The starting design is a 65-residue minibinder modelled against the Activator of Hsp90 ATPase homolog 1-like protein from Reichenbachiella.

Target: MNTRPFAAEKISQTASFIIDENITLVFPLFDAFEERKWEPSWNPKLIYPETEVIEVGTTFSIDGDNKEPSCLWRVIQFDPASYFIQYFVSTRHRDWTISVKCESEAENTQTKVSVTYTFIGLTPEGNELNRTHINQMYQQDLQDWKQAIDNYLFAS

Starting design: SRLSQYSTESLLFFLARLARFLRNNDDDDDDDDGFAPFGFPGGGFFSKKQIRKMMAETLEELASR

Folding the sequences together gives this model.
């Protein structure tokens, strides 16, 4: 016996932040195609359906690198009535989901945005990548997301 | 350029985020052969090579203003 069997590790974190805007203007910003308005690094390439519409099953790709080539993203839950969207991504070494939930606050003048990443490693390398990534992403409780969105809303 | 749609303030903040990522992922490998995972404050992860490319593109856009 020279190696342990692989054990997939699941890790998850949530952070929340406040946007000073009505939920009906904030929640759409987490539509993958609308995210381009506030995140310059984000460049989704639609695969399905024929137009940039968010629905369960909407599928797009994000360019990868030498280690993790282009990855496929899919909407797996979409409930606009409850201000919830969830994406799924799978690569050779890991998969993850991104869940965004918005809640109205301060008499409809503010929106609380809660973002949860949940990773499952598919290889030992994936387990390690997930540990490093989640720590980096949540180091400031996603205040980078808040600031990017605030900058967009201020300029618009 | 795709970056022309963003305000100068947004692009300056974006540069700061990219620089912070590089600092937080500091190692001795300056060649950046794509060993770093995707890294993204807004939903994606990028290698150091991709981050440096985005910084150069952002600087070019800013310089053109």
């Amino acid at each position: 016996m020279n190696t342990r069997p692989f054990a997939a590790e699941k890790i998850s974190q949530t952070a929340s932040f406040i946007i000073d805007e009505n939920i009906t203007l904030v929640f759409p910003l987490f539509d993958a195609f609308e995210e381009r308005k506030w995140e310059p690094s984000w460049n989704p390439k639609l695969i399905y359906p024929e137009t940039e519409v968010i629905e369960v099953g909407t599928t797009f790709s994000i360019d990868g690198d030498n280690k993790e080539p282009s990855c496929l993203w899919r909407v797996i839950q979409f409930d606009p009535a409850s201000y919830f969207i969830q994406y799924f991504v799978s690569t050779r070494h890991r998969d993850w989901t991104i869940s965004v939930k918005c809640e109205s606050e301060a008499e409809n003048t503010q929106t609380k945005v809660s973002v949860t990443y949940t990773f499952i490693g598919l290889t030992p390398e994936g387990n390690e990548l997930n540990r490093t990534h989640i720590n980096q992403m949540y180091q400031q409780d996603l205040q980078d997301w808040k600031q990017a969105i605030d900058n967009y809303l201020f300029a618009s | 350029s795709r970056l022309s749609q963003y305000s100068t303030e947004s692009l300056l903040f974006f540069l700061a985020r990219l620089a912070r990522f590089l600092r937080n992922n500091d190692d001795d490998d300056d060649d950046d052969d794509g060993f770093a995972p995707f890294g993204f404050p807004g939903g994606g992860f990028f290698s150091k090579k991709q981050i440096r490319k985005m910084m150069a593109e952002t600087l070019e856009e800013l310089a053109s203003r």

On the binder's first helix, F13 rests against target D144, Q147 and A148, F14 covers target P40 and S41, and R17 forms a salt bridge with target E39. Two short binder strands and their connecting loop bring P41 to target W145, and F45 to a patch around target W96. Every structure and outcome here is a prediction, with no experiment behind it. Each candidate makes one replacement in the parent, the best binder so far.

## Candidate 1: P37A

Q: Is P37A neutral for predicted binding?

A: Yes, about neutral, so the parent stays. Alanine keeps the loop proline's contact with target H133 and adds packing and a backbone hydrogen bond to target Q136. The proline ring appears dispensable.

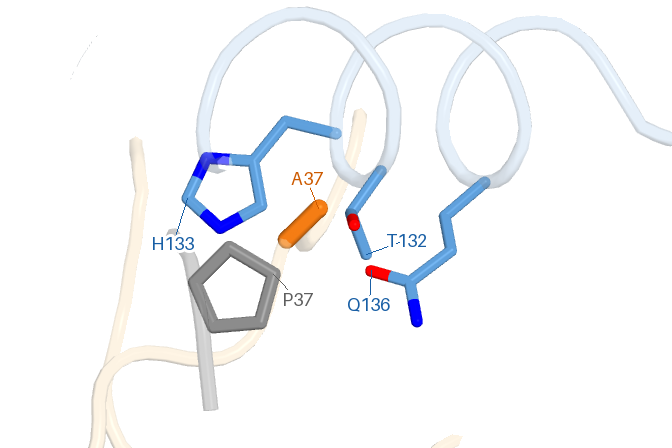
P37A near target H133 and Q136, with the old side chain gray, the new one orange and target residues blue. Here and below, any dashes link polar atoms that lie close in one sampled model; some don't hold up in repeat predictions, and the text doesn't count them.

## Candidate 2: F35H

Q: Does F35H undermine the parent's modelled binding?

A: No, it builds on it and is carried forward. The loop phenylalanine only leans on target K67. Histidine keeps that contact, hydrogen-bonds to target D65 and E68, and reaches target H133. A polar ring probably suits this charged patch better.

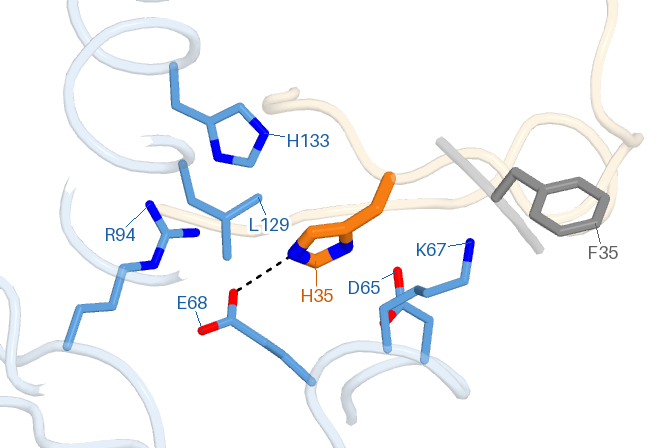
F35H with target D65, K67, E68 and H133.

## Candidate 3: F13T

Q: Is F13T predicted to be better, worse or tied?

A: Tied, and it is not kept. This helix position loses its packing against target D144, Q147 and A148, but threonine hydrogen-bonds to target N151, which may compensate.

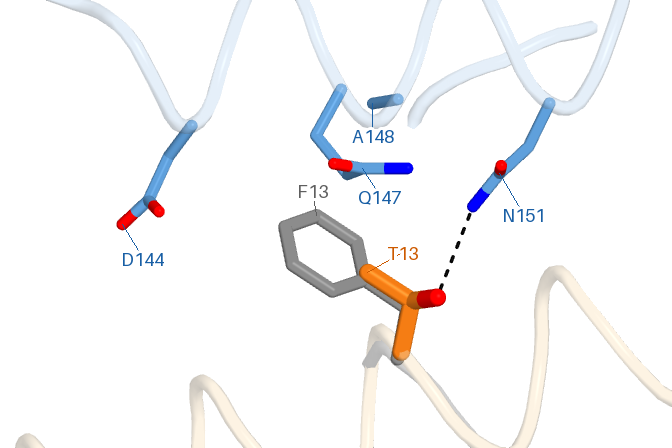
F13T with target D144, Q147, A148 and N151.

## Candidate 4: G42I

Q: In which direction does G42I push predicted binding?

A: Downward. Glycine, in the loop between the strands, only grazes the target. Isoleucine presses against target E35, W42 and W145 and gains a backbone hydrogen bond to E35, while binder H35 loses target D65. The turn may need glycine's small size or flexibility.

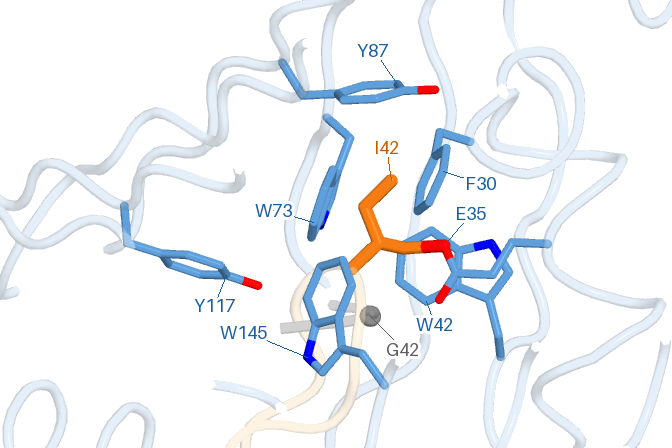
G42I among target E35, W42, W73 and W145.

## Candidate 5: F14W

Q: Is F14W a neutral change in the predictions?

A: No, it is strongly detrimental. From the first helix, both rings cover target P40 and S41, but with tryptophan, binder F13 trades target D144 for N151 and binder H35 loses target D65. These contacts hardly explain so large a drop, though the double ring may be too bulky.

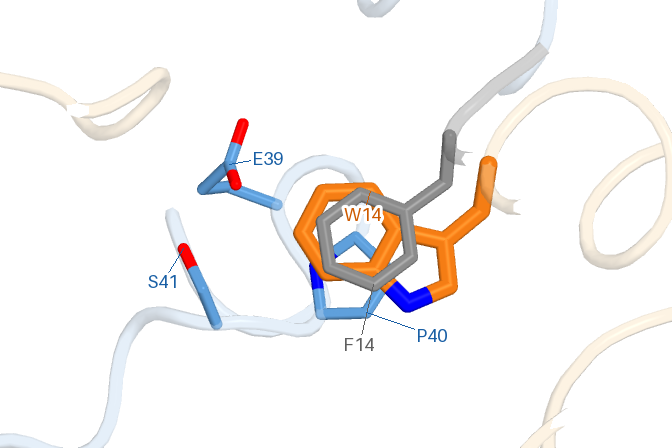
F14W beside target E39, P40 and S41.

## Candidate 6: R17H

Q: Is R17H expected to undermine what the parent does well?

A: Yes, it undermines it. The helix loses its salt bridge to target E39, and histidine only brushes target D144, where arginine packs. Shorter and mostly uncharged, histidine is probably a poor partner for these acidic residues.

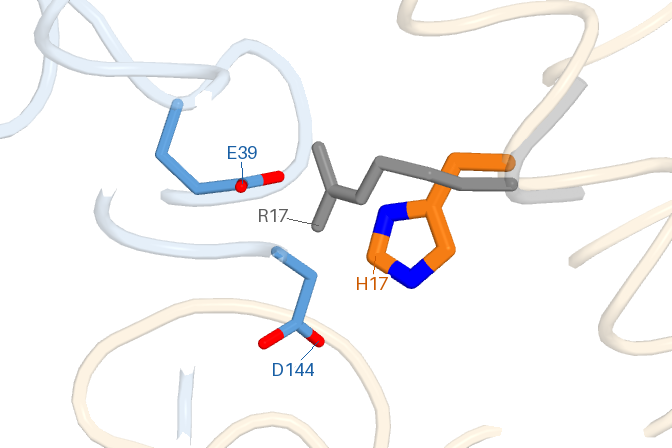
R17H with target E39 and D144.

## Candidate 7: N25Q

Q: Which prediction fits N25Q: better, worse or tie?

A: Tie, so the parent stands. On the first helix, the parent's asparagine scarcely reaches target Q136, and glutamine finds no lasting partner. The position seems to contribute little.

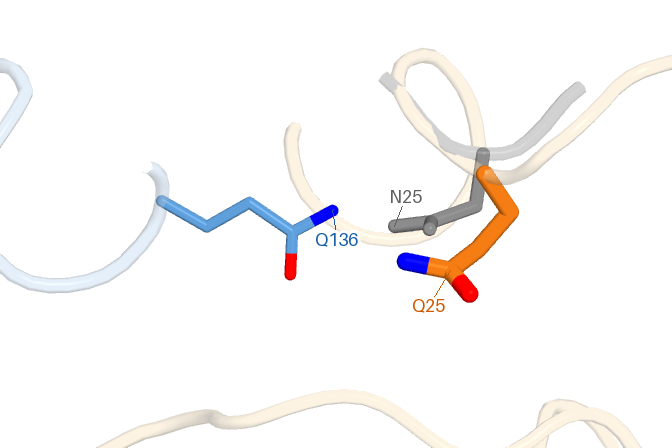
N25Q near target Q136.

## Candidate 8: R2V

Q: Which way does R2V move computed binding?

A: It stays about level, and arginine remains. Valine, near the binder's N-terminus, gives up a hydrogen bond to the backbone of target P40. Either that bond matters little, or new packing by binder F40 and P41 against target tryptophans offsets it.

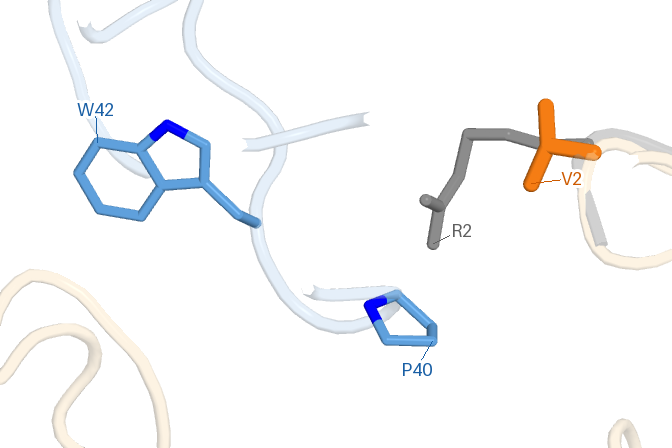
R2V near target P40 and W42.

## Candidate 9: F14Y

Q: Is F14Y neutral as far as modelled binding goes?

A: No, it is beneficial, and this becomes the parent. Tyrosine still covers target P40 and S41, but the binder settles differently. Binder R2, F13 and F38 gain target N43, N151 and Q136 respectively, while F13 loses target D144 and binder H35 loses target D65. The hydroxyl has no evident partner, so the benefit may come from the repositioning.

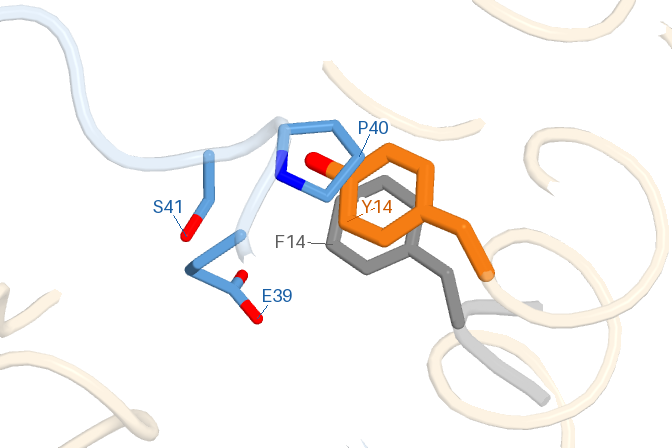
F14Y beside target E39, P40 and S41.

## Candidate 10: G44Q

Q: Does G44Q weaken the parent's predicted hold?

A: Yes, severely. Glycine in the second strand just skims target W42, whereas glutamine lies against target W42 and I62. The binder moves, gaining a salt bridge from its R20 to target D144 but losing the backbone hydrogen bond from its G39 to target Q136. The parent's arrangement may leave no room for this side chain.

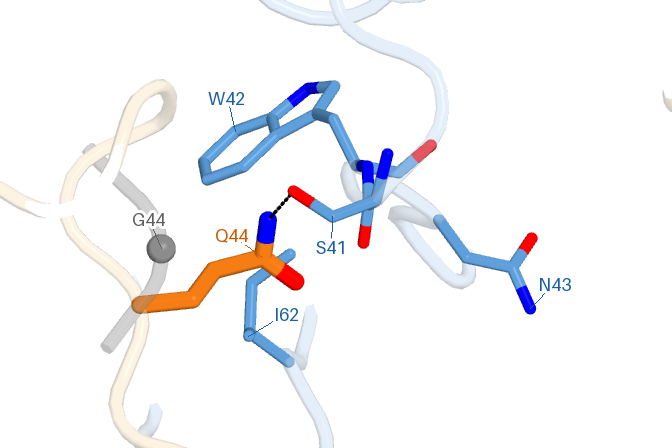
G44Q with target S41, W42, N43 and I62.

## Candidate 11: F46H

Q: Does F46H compute as better, worse or a tie?

A: Worse. The second-strand phenylalanine rests on target S41, while histidine loses that contact and only grazes target D65 as the binder shifts. This site seems to prefer the larger, nonpolar ring.

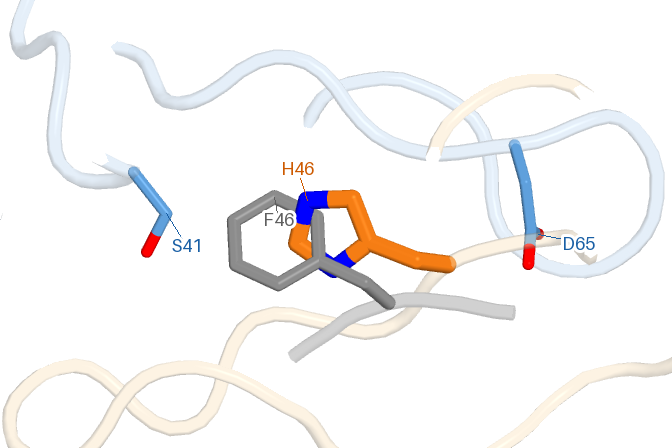
F46H with target S41 and D65.

## Candidate 12: Q50E

Q: In which direction does Q50E push expected binding?

A: Downward. Glutamine on the third helix hydrogen-bonds to the backbone of target G64 and lies against target D65. Glutamate cannot donate that bond and puts a negative charge beside D65, likely causing repulsion.

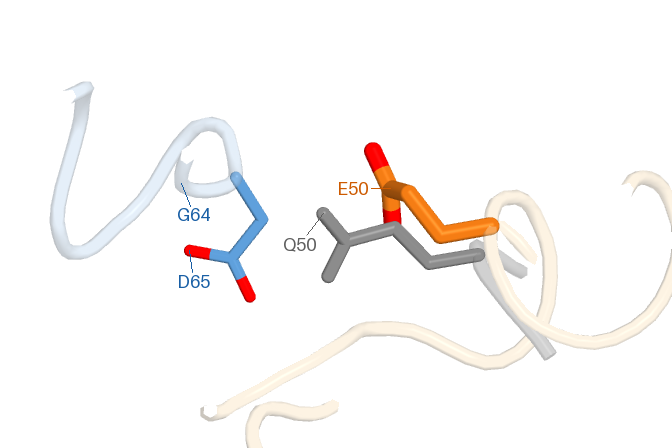
Q50E beside target G64 and D65.

## Candidate 13: G42R

Q: Is G42R predicted to be neutral?

A: No, it is highly detrimental. Arginine replaces glycine's faint contacts with a salt bridge to target E39 and packing against target W42. However, the binder is displaced, losing contacts with target Q136 and D144. As with isoleucine, the turn seems to accommodate a large side chain poorly.

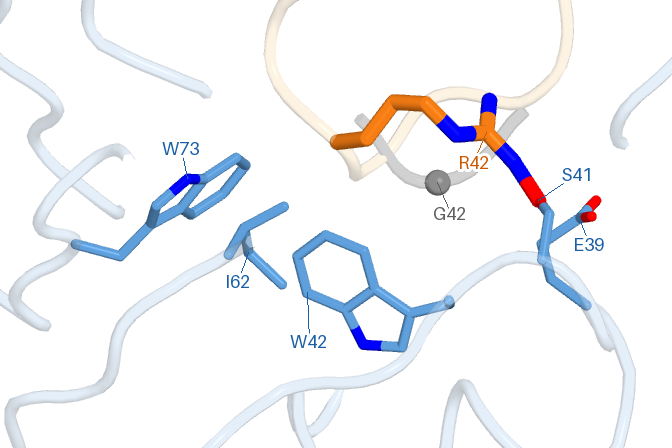
G42R among target E39, S41, W42 and W73.

## Candidate 14: Y14I

Q: Does Y14I undermine the parent's computed binding?

A: Yes, greatly. The binder cannot be placed reliably, so no contacts can explain the result. Branched isoleucine may be unable to replace a flat ring over target P40 and S41.

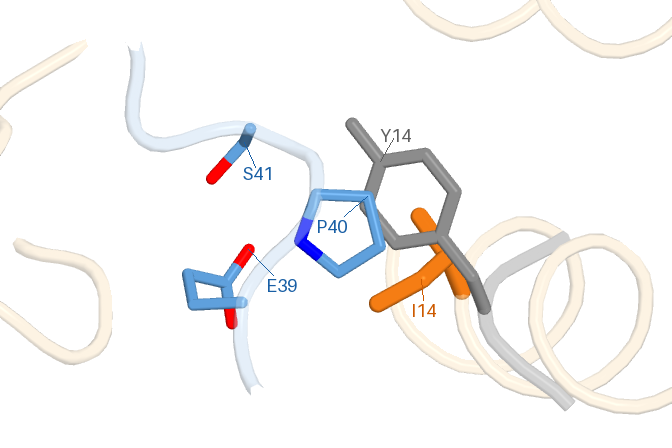
Y14I with target E39, P40 and S41.

## Candidate 15: G43W

Q: Better, worse or tie: what is the prediction for G43W?

A: Far worse. This second-strand glycine lightly touches target W42, W73, Y117 and W145. Tryptophan instead meets target E39 and hydrogen-bonds to target S41, and the shifted binder loses contacts with target Q136 and D144. It is probably too large for glycine's place.

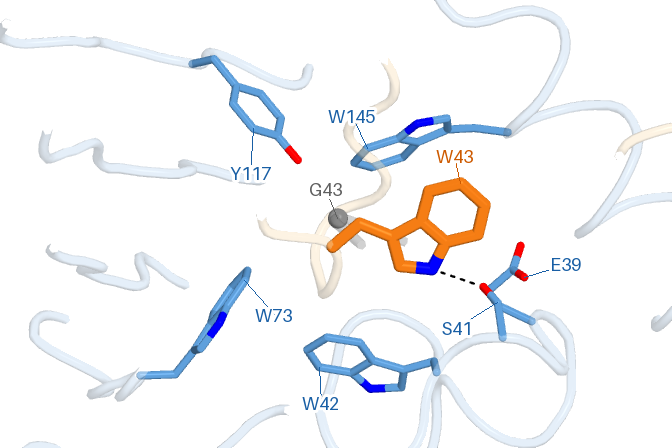
G43W among target E39, S41, W42 and W145.

## Candidate 16: G39A

Q: Where does G39A take predicted binding?

A: Essentially nowhere, and the parent stays. This first-strand position keeps its backbone hydrogen bond to target Q136, and the added methyl touches target M137 without clear benefit.

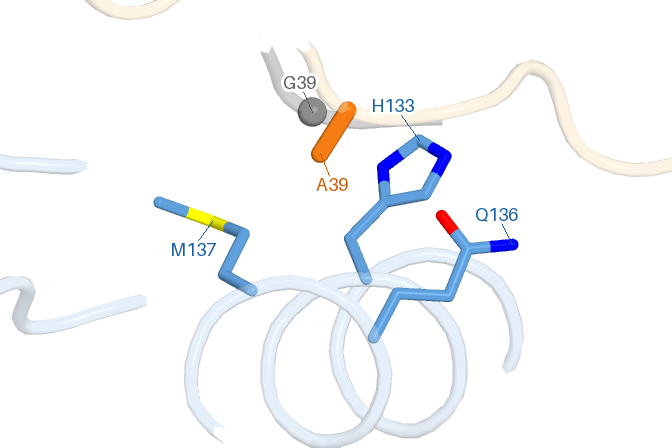
G39A near target H133, Q136 and M137.

## Candidate 17: F13S

Q: Is F13S neutral for computed binding?

A: No, it is detrimental. Serine exchanges packing against target Q147, A148 and N151 for a hydrogen bond to N151, and the binder shifts. Threonine makes that bond too and ties, so its extra methyl may matter, although the two candidates have different parents.

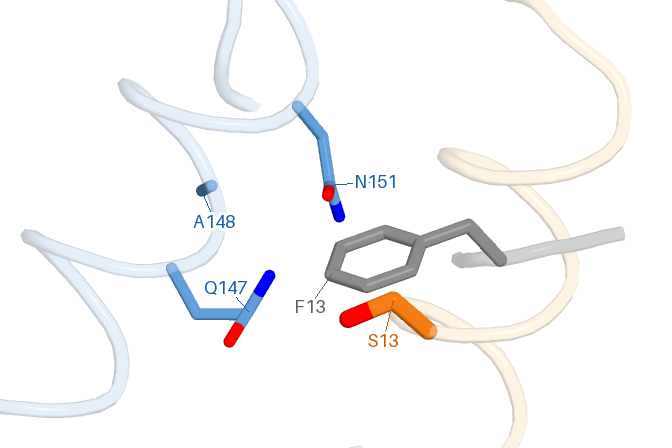
F13S with target Q147, A148 and N151.

## The resulting design

The best design is candidate 9, which carries F35H and F14Y. Its interface is confidently modelled, and it is predicted to bind far better than the start.

Final design: SRLSQYSTESLLFYLARLARFLRNNDDDDDDDDGHAPFGFPGGGFFSKKQIRKMMAETLEELASR

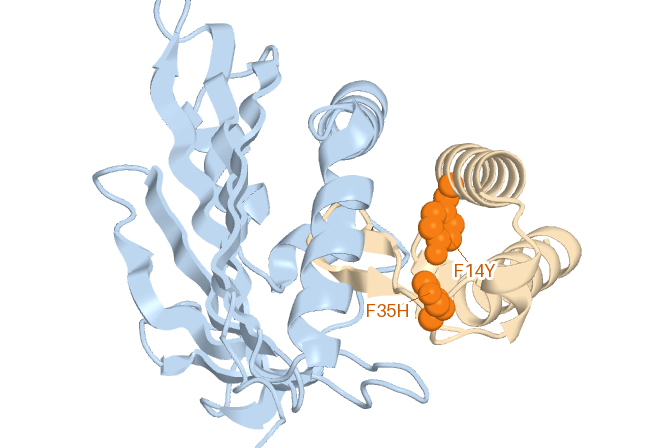
The final complex, with the target pale blue, the binder pale orange, and binder H35 and Y14 as orange spheres.

## What this target wants

The predictions favor a six-membered aromatic ring at binder position 14 over target P40 and S41, with tyrosine the best tried. They also favor arginine at binder 17 for target E39, phenylalanine at binder 46 against target S41, and a neutral hydrogen-bond donor at binder 50 for target G64. Histidine is preferred to phenylalanine at binder 35, although its initial contacts do not persist in the final model. Binder 13 accepts phenylalanine or, in an earlier parent, threonine. Binder P41 and F45 contact target tryptophans, but their importance is untested.

In the binder, the predictions argue against large side chains at glycines 42 to 44, even when these add contacts. They also disfavor tryptophan or isoleucine at 14, histidine at 17 or 46, serine at 13, and a negative charge at 50 beside target D65.